Side-chain changes in an antibody Fv modelled against a Bacteroidales protein

The target was a T9SS type A sorting domain-containing protein from a Bacteroidales bacterium.

Target sequence: MTLETIVSYAQIPPVCGNNAFQGVDKSKCIVRVALSKVDAYKAADTWGEFVNIQGDEALSIDGLHEESSKVDIYNLQGRLLYPKADIEEVKDALPKGVYLLRQGQRTIKVAF

Starting Fv, numbered sequentially along each chain: VH: QVQLVQSGGGLVKPGGSLRLSCAASGFTISDDSMSWIRQAPGKGLEWVSDIYAVGGGTEYADFVKGRLTISRDNVKNSMYLHMNSLRVEDTAVYYCARITILDSVWGQGTLVTVSA VL: EIVMTQSPGTLSLSPGETATLSCRASQMIDDLFFAWYQQRRGQAPRLLIYGASTRATDTPDRFRGSGSGTDFILTISRLEPEDFAVYYCQYQESSSLTFGQGTKLEIK

Computed backbone of the complex, before any changes:
Amino acid sequence: MTLETIVSYAQIPPVCGNNAFQGVDKSKCIVRVALSKVDAYKAADTWGEFVNIQGDEALSIDGLHEESSKVDIYNLQGRLLYPKADIEEVKDALPKGVYLLRQGQRTIKVAF
Amino acid sequence: QVQLVQSGGGLVKPGGSLRLSCAASGFTISDDSMSWIRQAPGKGLEWVSDIYAVGGGTEYADFVKGRLTISRDNVKNSMYLHMNSLRVEDTAVYYCARITILDSVWGQGTLVTVSA
Amino acid sequence: EIVMTQSPGTLSLSPGETATLSCRASQMIDDLFFAWYQQRRGQAPRLLIYGASTRATDTPDRFRGSGSGTDFILTISRLEPEDFAVYYCQYQESSSLTFGQGTKLEIK
């Protein structure tokens, strides 16, 4: 089950409202952030509630394949919002929050 | 309570047209991608078409492209399948559905019979 | 395109027995988007298992999904009369939904 992973590329943990992670089981979900930012996320208000915050050197915006910029974007309730979307075209239309991005056989959760 | 209620359908001759309706309650239909799925008598499930939550983009199975059009009326909270140039092999029960990763909601099904 | 192939086509068992249903994908897929559906006679399909192994709401514990990648199994323990139905595997792609051809589970 891959719904248990969130990736944040933000250098500063985003300020999140109480409902930002509605539907996410924080005791099972793995939050992957840049290795240097793990302590910041553990200390952050809402983010610090996640039991499993891990550093990952491979996690960057480059983790999405550049030449195929199309991704499927789901909300965390598993609803498909944008099929085959260009992130640069849709990111400003997305409310701030956490989303599931799918590209080929790779699926990650991304905070915007 | 989340629900999809279907209407329309019936008997039509080859080359004819029908419009199937799917009314949503308990959720806002524009917030979700919606699907049509059909099942010929005694056969399996076959995806027909999707309409997406944002932008209203659509996709169709290869066998129905050019003949069927999916649409949505957000004021009526309803989805439609506009069927044209119908063939005998289009005879099936047609379901509307909201299919997500974690859940699905299905209408009760609407029979379309295409018979010479 | 990904083709989902189910086996067996028909499985004849008695209540109380254990059913094992297989679904094979034509290429490696992401388990998160793999699901099992049940369709009883005269009814719309019902989601049983999502993410290959997670039971949907109201799915009894006797239904268990397993497998990954290309080979997926639905196991139904201690069959009840209402379990005799048709079962479909399903995979969600960005531009389509694919169903297997179904396995009919019937009373022996």
């Amino acid at each position: 089950m891959t719904l248990e992973t969130i990736v944040s590329y933000a250098q500063i943990p985003p300020v999140c409202g109480n409902n930002a992670f509605q539907g996410v089981d924080k005791s099972k979900c793995i939050v992957r952030v840049a290795l240097s930012k793990v302590d910041a996320y553990k200390a952050a208000d809402t983010w610090g509630e996640f039991v499993n915050i891990q550093g990952d050197e491979a996690l960057s915006i480059d983790g999405l394949h550049e030449e195929s910029s199309k991704v499927d974007i789901y909300n965390l309730q598993g609803r498909l919002l944008y099929p085959k979307a260009d992130i640069e075209e849709v990111k400003d239309a997305l409310p701030k929050g956490v989303y599931l991005l799918r590209q080929g056989q790779r699926t990650i959760k991304v905070a915007f | 309570q989340v629900q999809l209620v279907q209407s329309g359908g019936g008997l039509v001759k080859p080359g004819g047209s029908l419009r199937l309706s799917c009314a949503a309650s308990g959720f806002t239909i524009s917030d979700d991608s919606m699907s049509w799925i059909r099942q010929a008598p005694g056969k399996g499930l076959e995806w027909v078409s999707d309409i997406y939550a944002v932008g209203g983009g659509t996709e169709y199975a290869d066998f129905v492209k050019g003949r069927l059009t999916i649409s949505r009326d957000n004021v009526k909270n309803s989805m439609y399948l506009h069927m044209n140039s119908l063939r005998v092999e289009d005879t099936a029960v047609y379901y509307c559905a909201r299919i997500t990763i974690l859940d699905s909601v299905w209408g009760q099904g609407t029979l379309v019979t295409v018979s010479a | 395109e990904i083709v989902m192939t189910q086996s067996p086509g028909t499985l004849s068992l008695s209540p109380g027995e254990t059913a094992t249903l297989s679904c094979r994908a034509s290429q490696m897929i992401d388990d998160l988007f793999f699901a099992w559906y049940q369709q009883r006679r005269g009814q719309a399909p019902r989601l049983l298992i999502y993410g290959a192994s997670t039971r949907a709401t109201d799915t009894p514990d006797r239904f268990r999904g397993s497998g990954s990648g290309t080979d997926f199994i639905l196991t139904i323990s201690r069959l009840e009369p209402e379990d005799f139905a048709v079962y479909y595997c399903q995979y969600q792609e960005s531009s389509s939904l694919t169903f297997g051809q179904g396995t009919k589970l019937e009373i022996k």

All structures and binding outcomes here were predicted by computer, and none was measured.

The first mutant carried light-chain L32Y in CDR-L1. The starting design, which served as the baseline, could not be placed reliably on the target, so Leu32 had no known partner. The predicted outcome was no real change in binding. The larger, aromatic side chain left the pose just as uncertain.

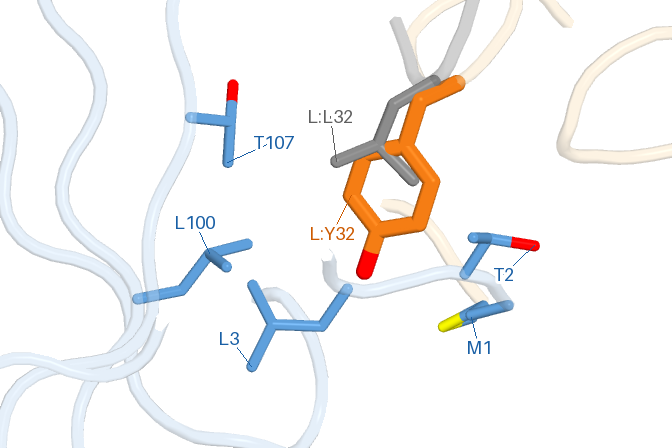
Light-chain L32Y near target Leu3, Leu100 and Thr107, with the old side chain gray, the new one orange and target residues blue. Each close-up shows one of several predicted models, with close polar atoms joined by dashes; only those that persist from model to model count as bonds in the text.

Heavy-chain I101Y in CDR-H3 was combined with light-chain Y91Q/S94E in CDR-L3, all at positions without established contacts. This mutant was a worse predicted binder than the baseline. Its pose was also unresolved, and the effects of the three changes could not be separated.

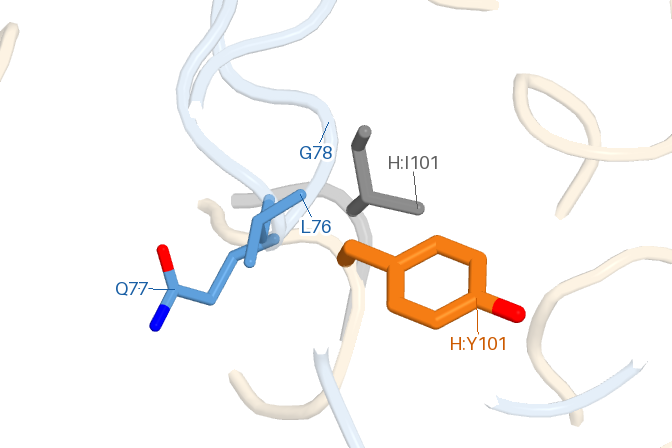
Heavy-chain I101Y with target Leu76, Gln77 and Gly78, the old binder overlaid on the new pose.

Light-chain Y50R replaced a framework tyrosine, whose contacts were unknown, with a positively charged residue. The prediction for binding was no change, and the model still found no dependable pose.

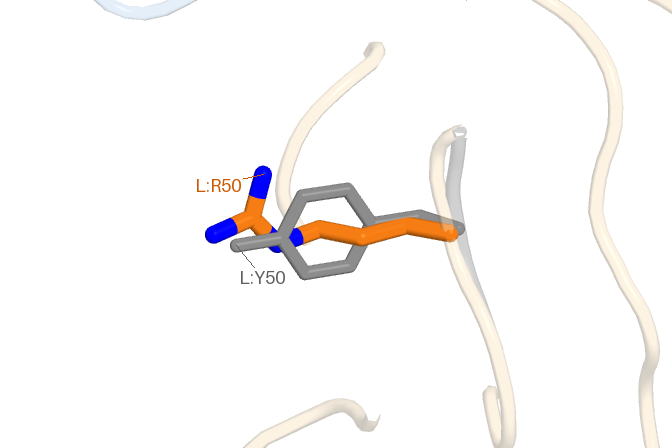
Light-chain Y50R, the old binder overlaid on the new pose, with no target residue close enough to draw.

Light-chain L32V shortened the unplaced CDR-L1 leucine. With valine introduced, binding was expected to stay about the same. The pose remained uncertain, but tolerance of both a larger and a smaller residue suggested that size mattered little here.

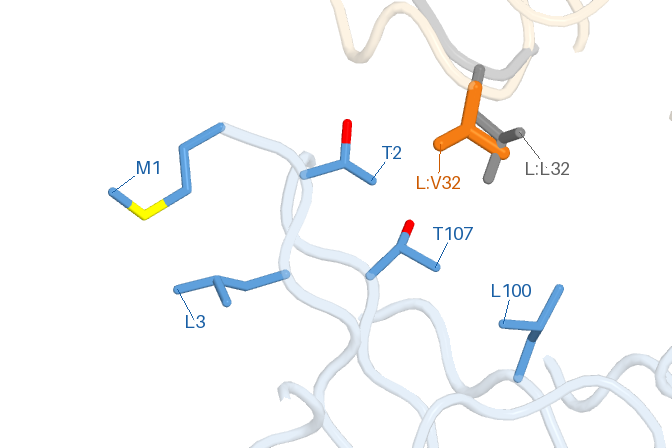
Light-chain L32V near target Leu3, Leu100 and Thr107.

Heavy-chain Y52F/L102S, in CDR-H2 and CDR-H3, came together with light-chain F33L in CDR-L1. None of the original residues had an assignable partner. The computed outcome was a loss of binding. The mutant had given up a phenolic hydroxyl, a hydrophobic side chain and an aromatic ring, and no reliable structure showed which mattered.

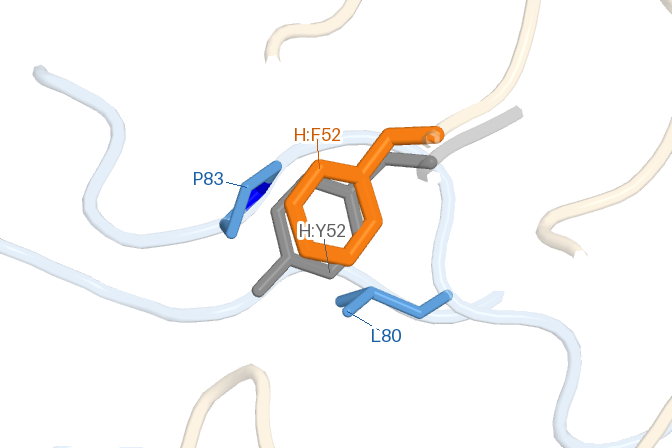
Heavy-chain Y52F near target Leu80 and Pro83.

Heavy-chain L102I exchanged the CDR-H3 leucine, still without defined contacts, for its isomer. The mutant was predicted to bind as well as the baseline. Moving the branch point preserved size and hydrophobicity and did not settle the pose.

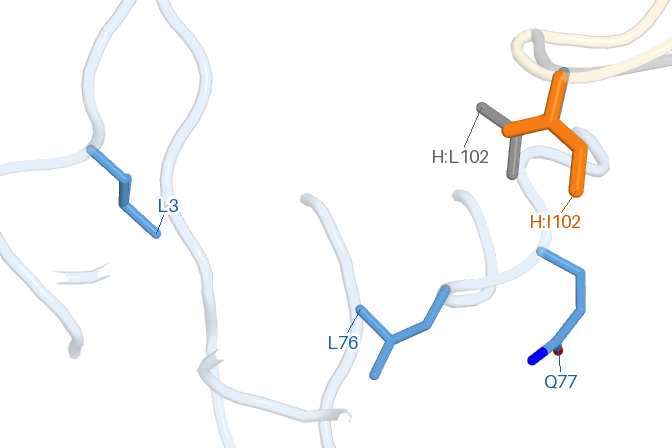
Heavy-chain L102I near target Leu3, Leu76 and Gln77.

Light-chain Y91D put a short acidic residue in place of a CDR-L3 tyrosine with no known partner. The binding prediction was a loss. No trustworthy contacts emerged to explain it.

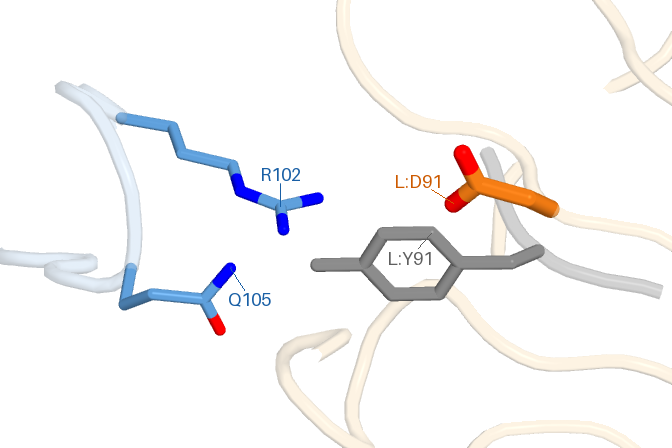
Light-chain Y91D near target Arg102 and Gln105.

Light-chain F33L was then made alone, again at a residue whose contacts were undefined. With this change, modelled binding weakened. The pose stayed uncertain, but leucine evidently could not stand in for the ring, which may also have contributed to the earlier loss with heavy-chain Y52F/L102S.

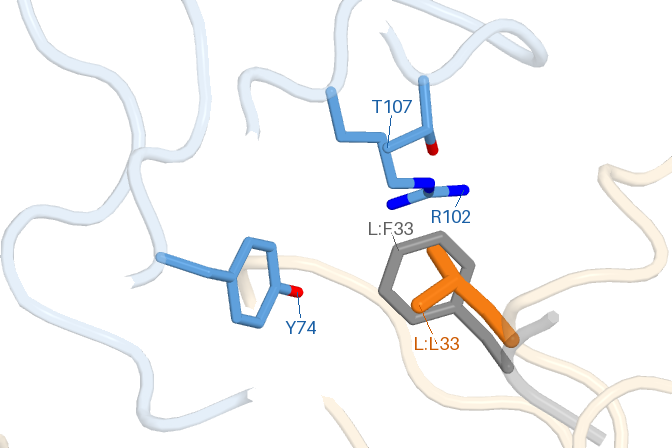
Light-chain F33L near target Tyr74, Arg102 and Thr107.

Light-chain Y91Q was likewise made alone, replacing the unplaced tyrosine with a neutral amide. The predicted outcome was weaker binding, once more without a reliable pose. Since both aspartate and glutamine fared worse, loss of the tyrosine seemed a likelier cause than added charge.

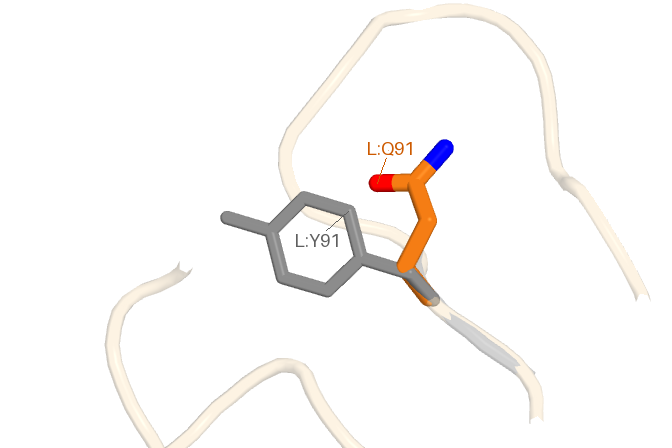
Light-chain Y91Q, the old binder overlaid on the new pose, with no target residue close enough to draw.

Heavy-chain S33T added a methyl group to a CDR-H1 serine that had no established contact. The mutant was a better predicted binder and became the baseline. A credible pose now appeared, with Thr33 hydrogen-bonded to the backbone of target Leu80. Serine also has a hydroxyl, so the branching of threonine may have helped by holding that group in a useful orientation.

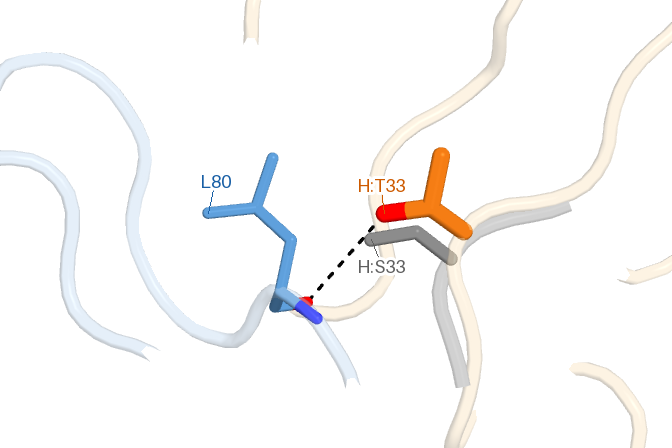
Heavy-chain S33T beside target Leu80.

Heavy-chain T100A was next joined with light-chain D30N/S95D. Thr100, in CDR-H3, had rested against target Gly78 and Arg79. Asp30, in CDR-L1, had contacted target Gln105 and hydrogen-bonded to Thr107, while Ser95, in CDR-L3, had only grazed target Lys84. The binding prediction was a gain, and all three changes were carried forward.

Heavy-chain Ala100 retained contact with target Arg79. Light-chain Asn30 kept the bond to target Thr107 and added one to the Gln105 backbone, as an amide donor can and a carboxylate cannot. Light-chain Asp95 formed a salt bridge with target Lys84, which lost its bridge to heavy-chain Glu59. Target Gln105 also traded its contacts with light-chain Tyr91 for a bond to the backbone of light-chain Met28. Better polar pairing plausibly helped, but no single change could be credited.

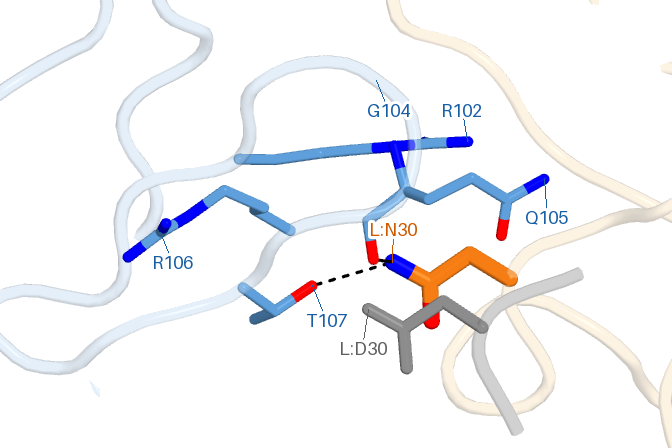
Light-chain D30N with target Arg102, Gly104, Gln105, Arg106 and Thr107.

Light-chain L32E altered a leucine that now lay in slight contact with target Leu100 and Thr107. Predicted binding stayed about the same, and the change was not kept. Glu32 packed against target Thr107 and hydrogen-bonded to it, perhaps only repaying the cost of removing water from a carboxylate. Together with the tyrosine and valine results, this suggested a permissive position.

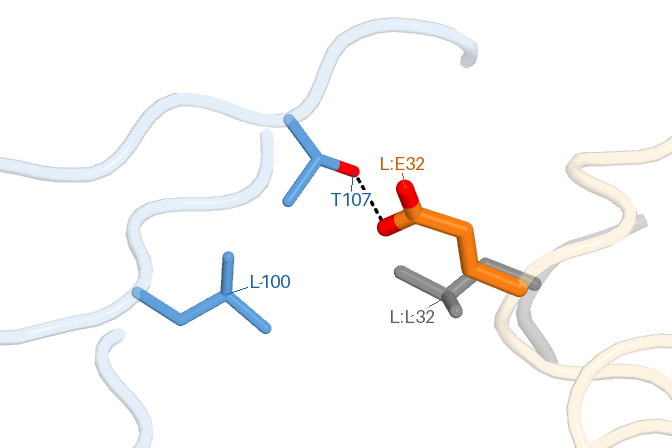
Light-chain L32E with target Leu100 and Thr107.

Heavy-chain D32E lengthened a CDR-H1 aspartate that formed a salt bridge with target Arg79. The computed outcome was no real change in binding, so aspartate stayed. Glu32 kept the bridge and added packing against the arginine, and heavy-chain Val54 gained a backbone-to-backbone hydrogen bond with target Leu81. Either acid apparently served, and the extra contacts brought no net benefit.

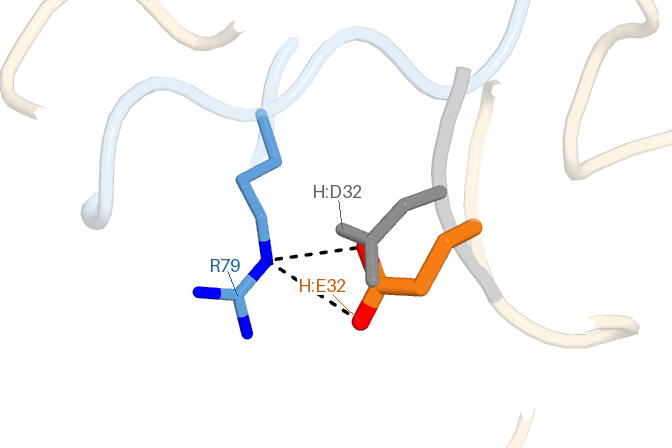
Heavy-chain D32E with target Arg79.

Heavy-chain L102Y replaced the CDR-H3 leucine, which only brushed target Leu76, Gln77 and Gly78. The mutant was predicted to bind far better and became the baseline. Tyr102 packed against target Gln77 and Gly78. Glycine leaves the backbone exposed, and a flat ring probably covered it better than a branched aliphatic group, consistent with the earlier indifference to isoleucine. The backbone of light-chain Glu93 also gained a hydrogen bond to target Arg102. The bond between heavy-chain Val54 and target Leu81 appeared too, but it had accompanied heavy-chain D32E without benefit and was unlikely to explain the gain alone.

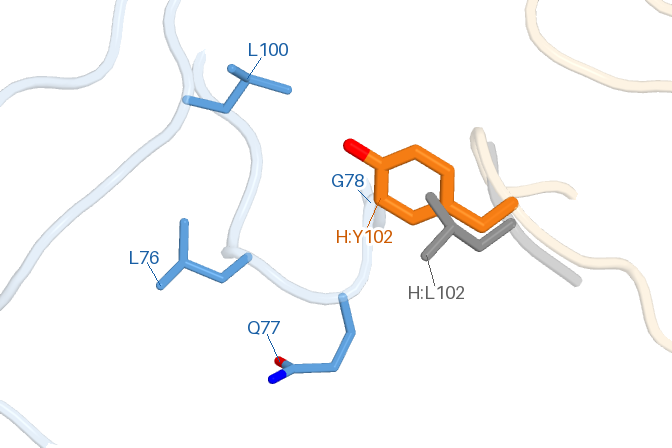
Heavy-chain L102Y with target Leu76, Gln77, Gly78 and Leu100.

Light-chain N30F changed an asparagine that packed against target Arg102 and Gln105 and hydrogen-bonded to Thr107, to the Gly104 backbone and, through its own backbone, to Gln105. The binding prediction was a large loss. Phe30 lay against target Gln105, Arg106 and Thr107 but made none of those bonds, and the link from light-chain Glu93 to target Arg102 disappeared. This polar loop and its adjoining strand seemed to need hydrogen-bond partners, for which hydrophobic bulk was no substitute.

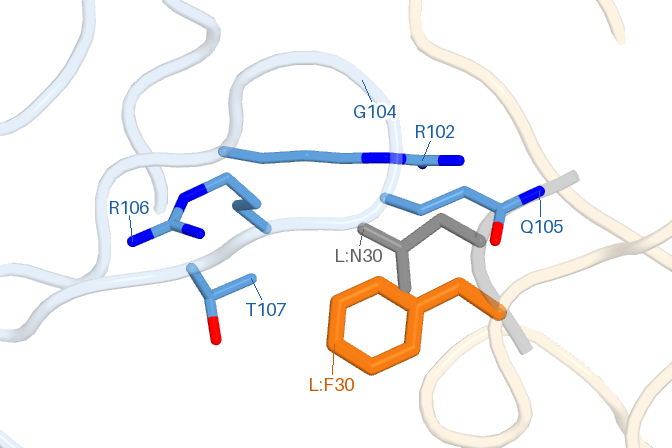
Light-chain N30F with target Arg102, Gly104, Gln105, Arg106 and Thr107.

Heavy-chain I101M was combined with light-chain Y91V/D95N. Ile101 had packed against target Tyr74 and Gly78 and shared a backbone hydrogen bond with the glycine. Tyr91 had hydrogen-bonded to target Arg102, and Asp95 had paired with target Lys84. With these changes, modelled binding weakened sharply. Heavy-chain Met101 preserved the old contacts and also reached target Leu100. Light-chain Val91, however, had no stable contact, and Asn95 touched the lysine without a salt bridge. A new bridge from light-chain Glu93 to target Arg102 did not compensate. The light-chain changes were the likelier causes, given the earlier losses at position 91, though their shares were unknown.

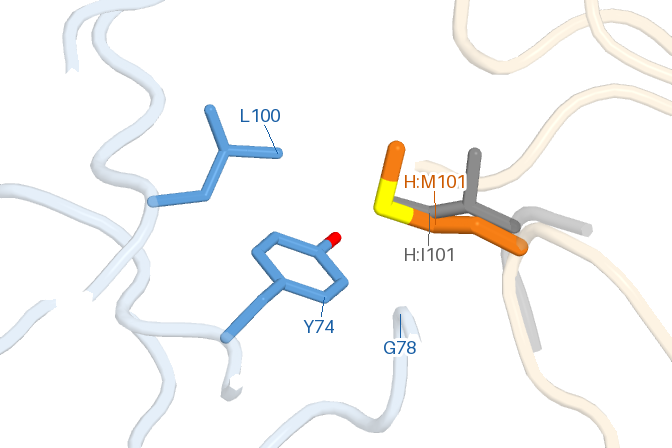
Heavy-chain I101M with target Tyr74, Gly78 and Leu100.

Heavy-chain T33A was paired with light-chain F33L/D95G. The threonine had bonded to the backbone of target Leu80, the phenylalanine had packed against target Tyr74 and Arg102, and the aspartate had bridged to target Lys84. The predicted outcome was a large loss of binding. Heavy-chain Ala33 merely grazed target Leu80, light-chain Leu33 no longer reached Tyr74, and light-chain Gly95 only skimmed Pro83. The backbones of light-chain Gln92 and Glu93 also released target Arg102, although heavy-chain Glu59 recovered its bridge to Lys84. Each change removed an interaction and may have contributed, but only F33L had been unfavorable in isolation.

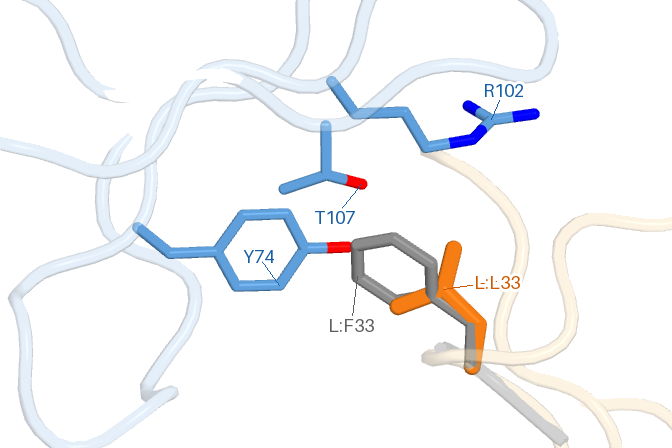
Light-chain F33L with target Tyr74, Arg102 and Thr107.

The best design overall carried heavy-chain S33T/T100A/L102Y and light-chain D30N/S95D. It had a confidently modelled interface and was predicted to bind far better than the starting Fv.

Final sequence: VH: QVQLVQSGGGLVKPGGSLRLSCAASGFTISDDTMSWIRQAPGKGLEWVSDIYAVGGGTEYADFVKGRLTISRDNVKNSMYLHMNSLRVEDTAVYYCARIAIYDSVWGQGTLVTVSA VL: EIVMTQSPGTLSLSPGETATLSCRASQMINDLFFAWYQQRRGQAPRLLIYGASTRATDTPDRFRGSGSGTDFILTISRLEPEDFAVYYCQYQESDSLTFGQGTKLEIK

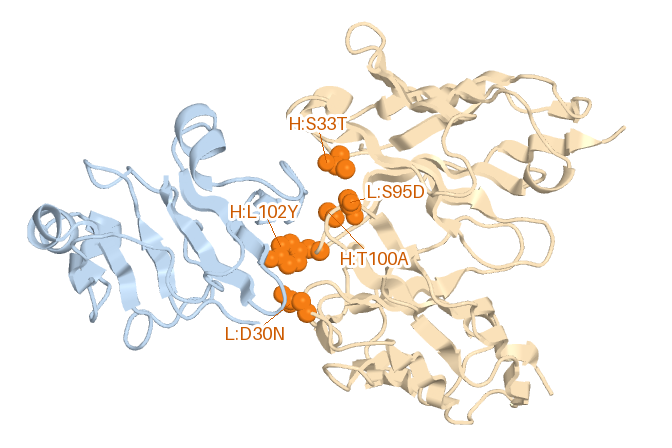
The final complex, with the target pale blue, the binder pale orange and side chains differing from the start as orange spheres.

The predictions favored a heavy chain that followed the target loop from Gln77 to Pro83. It placed tyrosine at position 102 against target Gln77 and Gly78, threonine at 33 to bond with the Leu80 backbone, and either acid at 32 opposite Arg79. Heavy-chain Ile101 and Val54 added backbone hydrogen bonds to target Gly78 and Leu81, while Tyr52 covered Leu80 and Pro83, though these were not tested individually.

In the light chain, the predictions favored a small polar residue at position 30, best represented by asparagine, for target Gly104, Gln105 and Thr107. They also favored phenylalanine at 33 against target Tyr74 and Arg102, tyrosine at 91 to bond with Arg102 and, less certainly, aspartate at 95 opposite Lys84. Light-chain position 32 tolerated varied chemistry. The changes to avoid were a hydrophobic ring at light-chain position 30, loss of the aromatic residues at light-chain positions 33 and 91, and combinations that stripped away several polar contacts at once.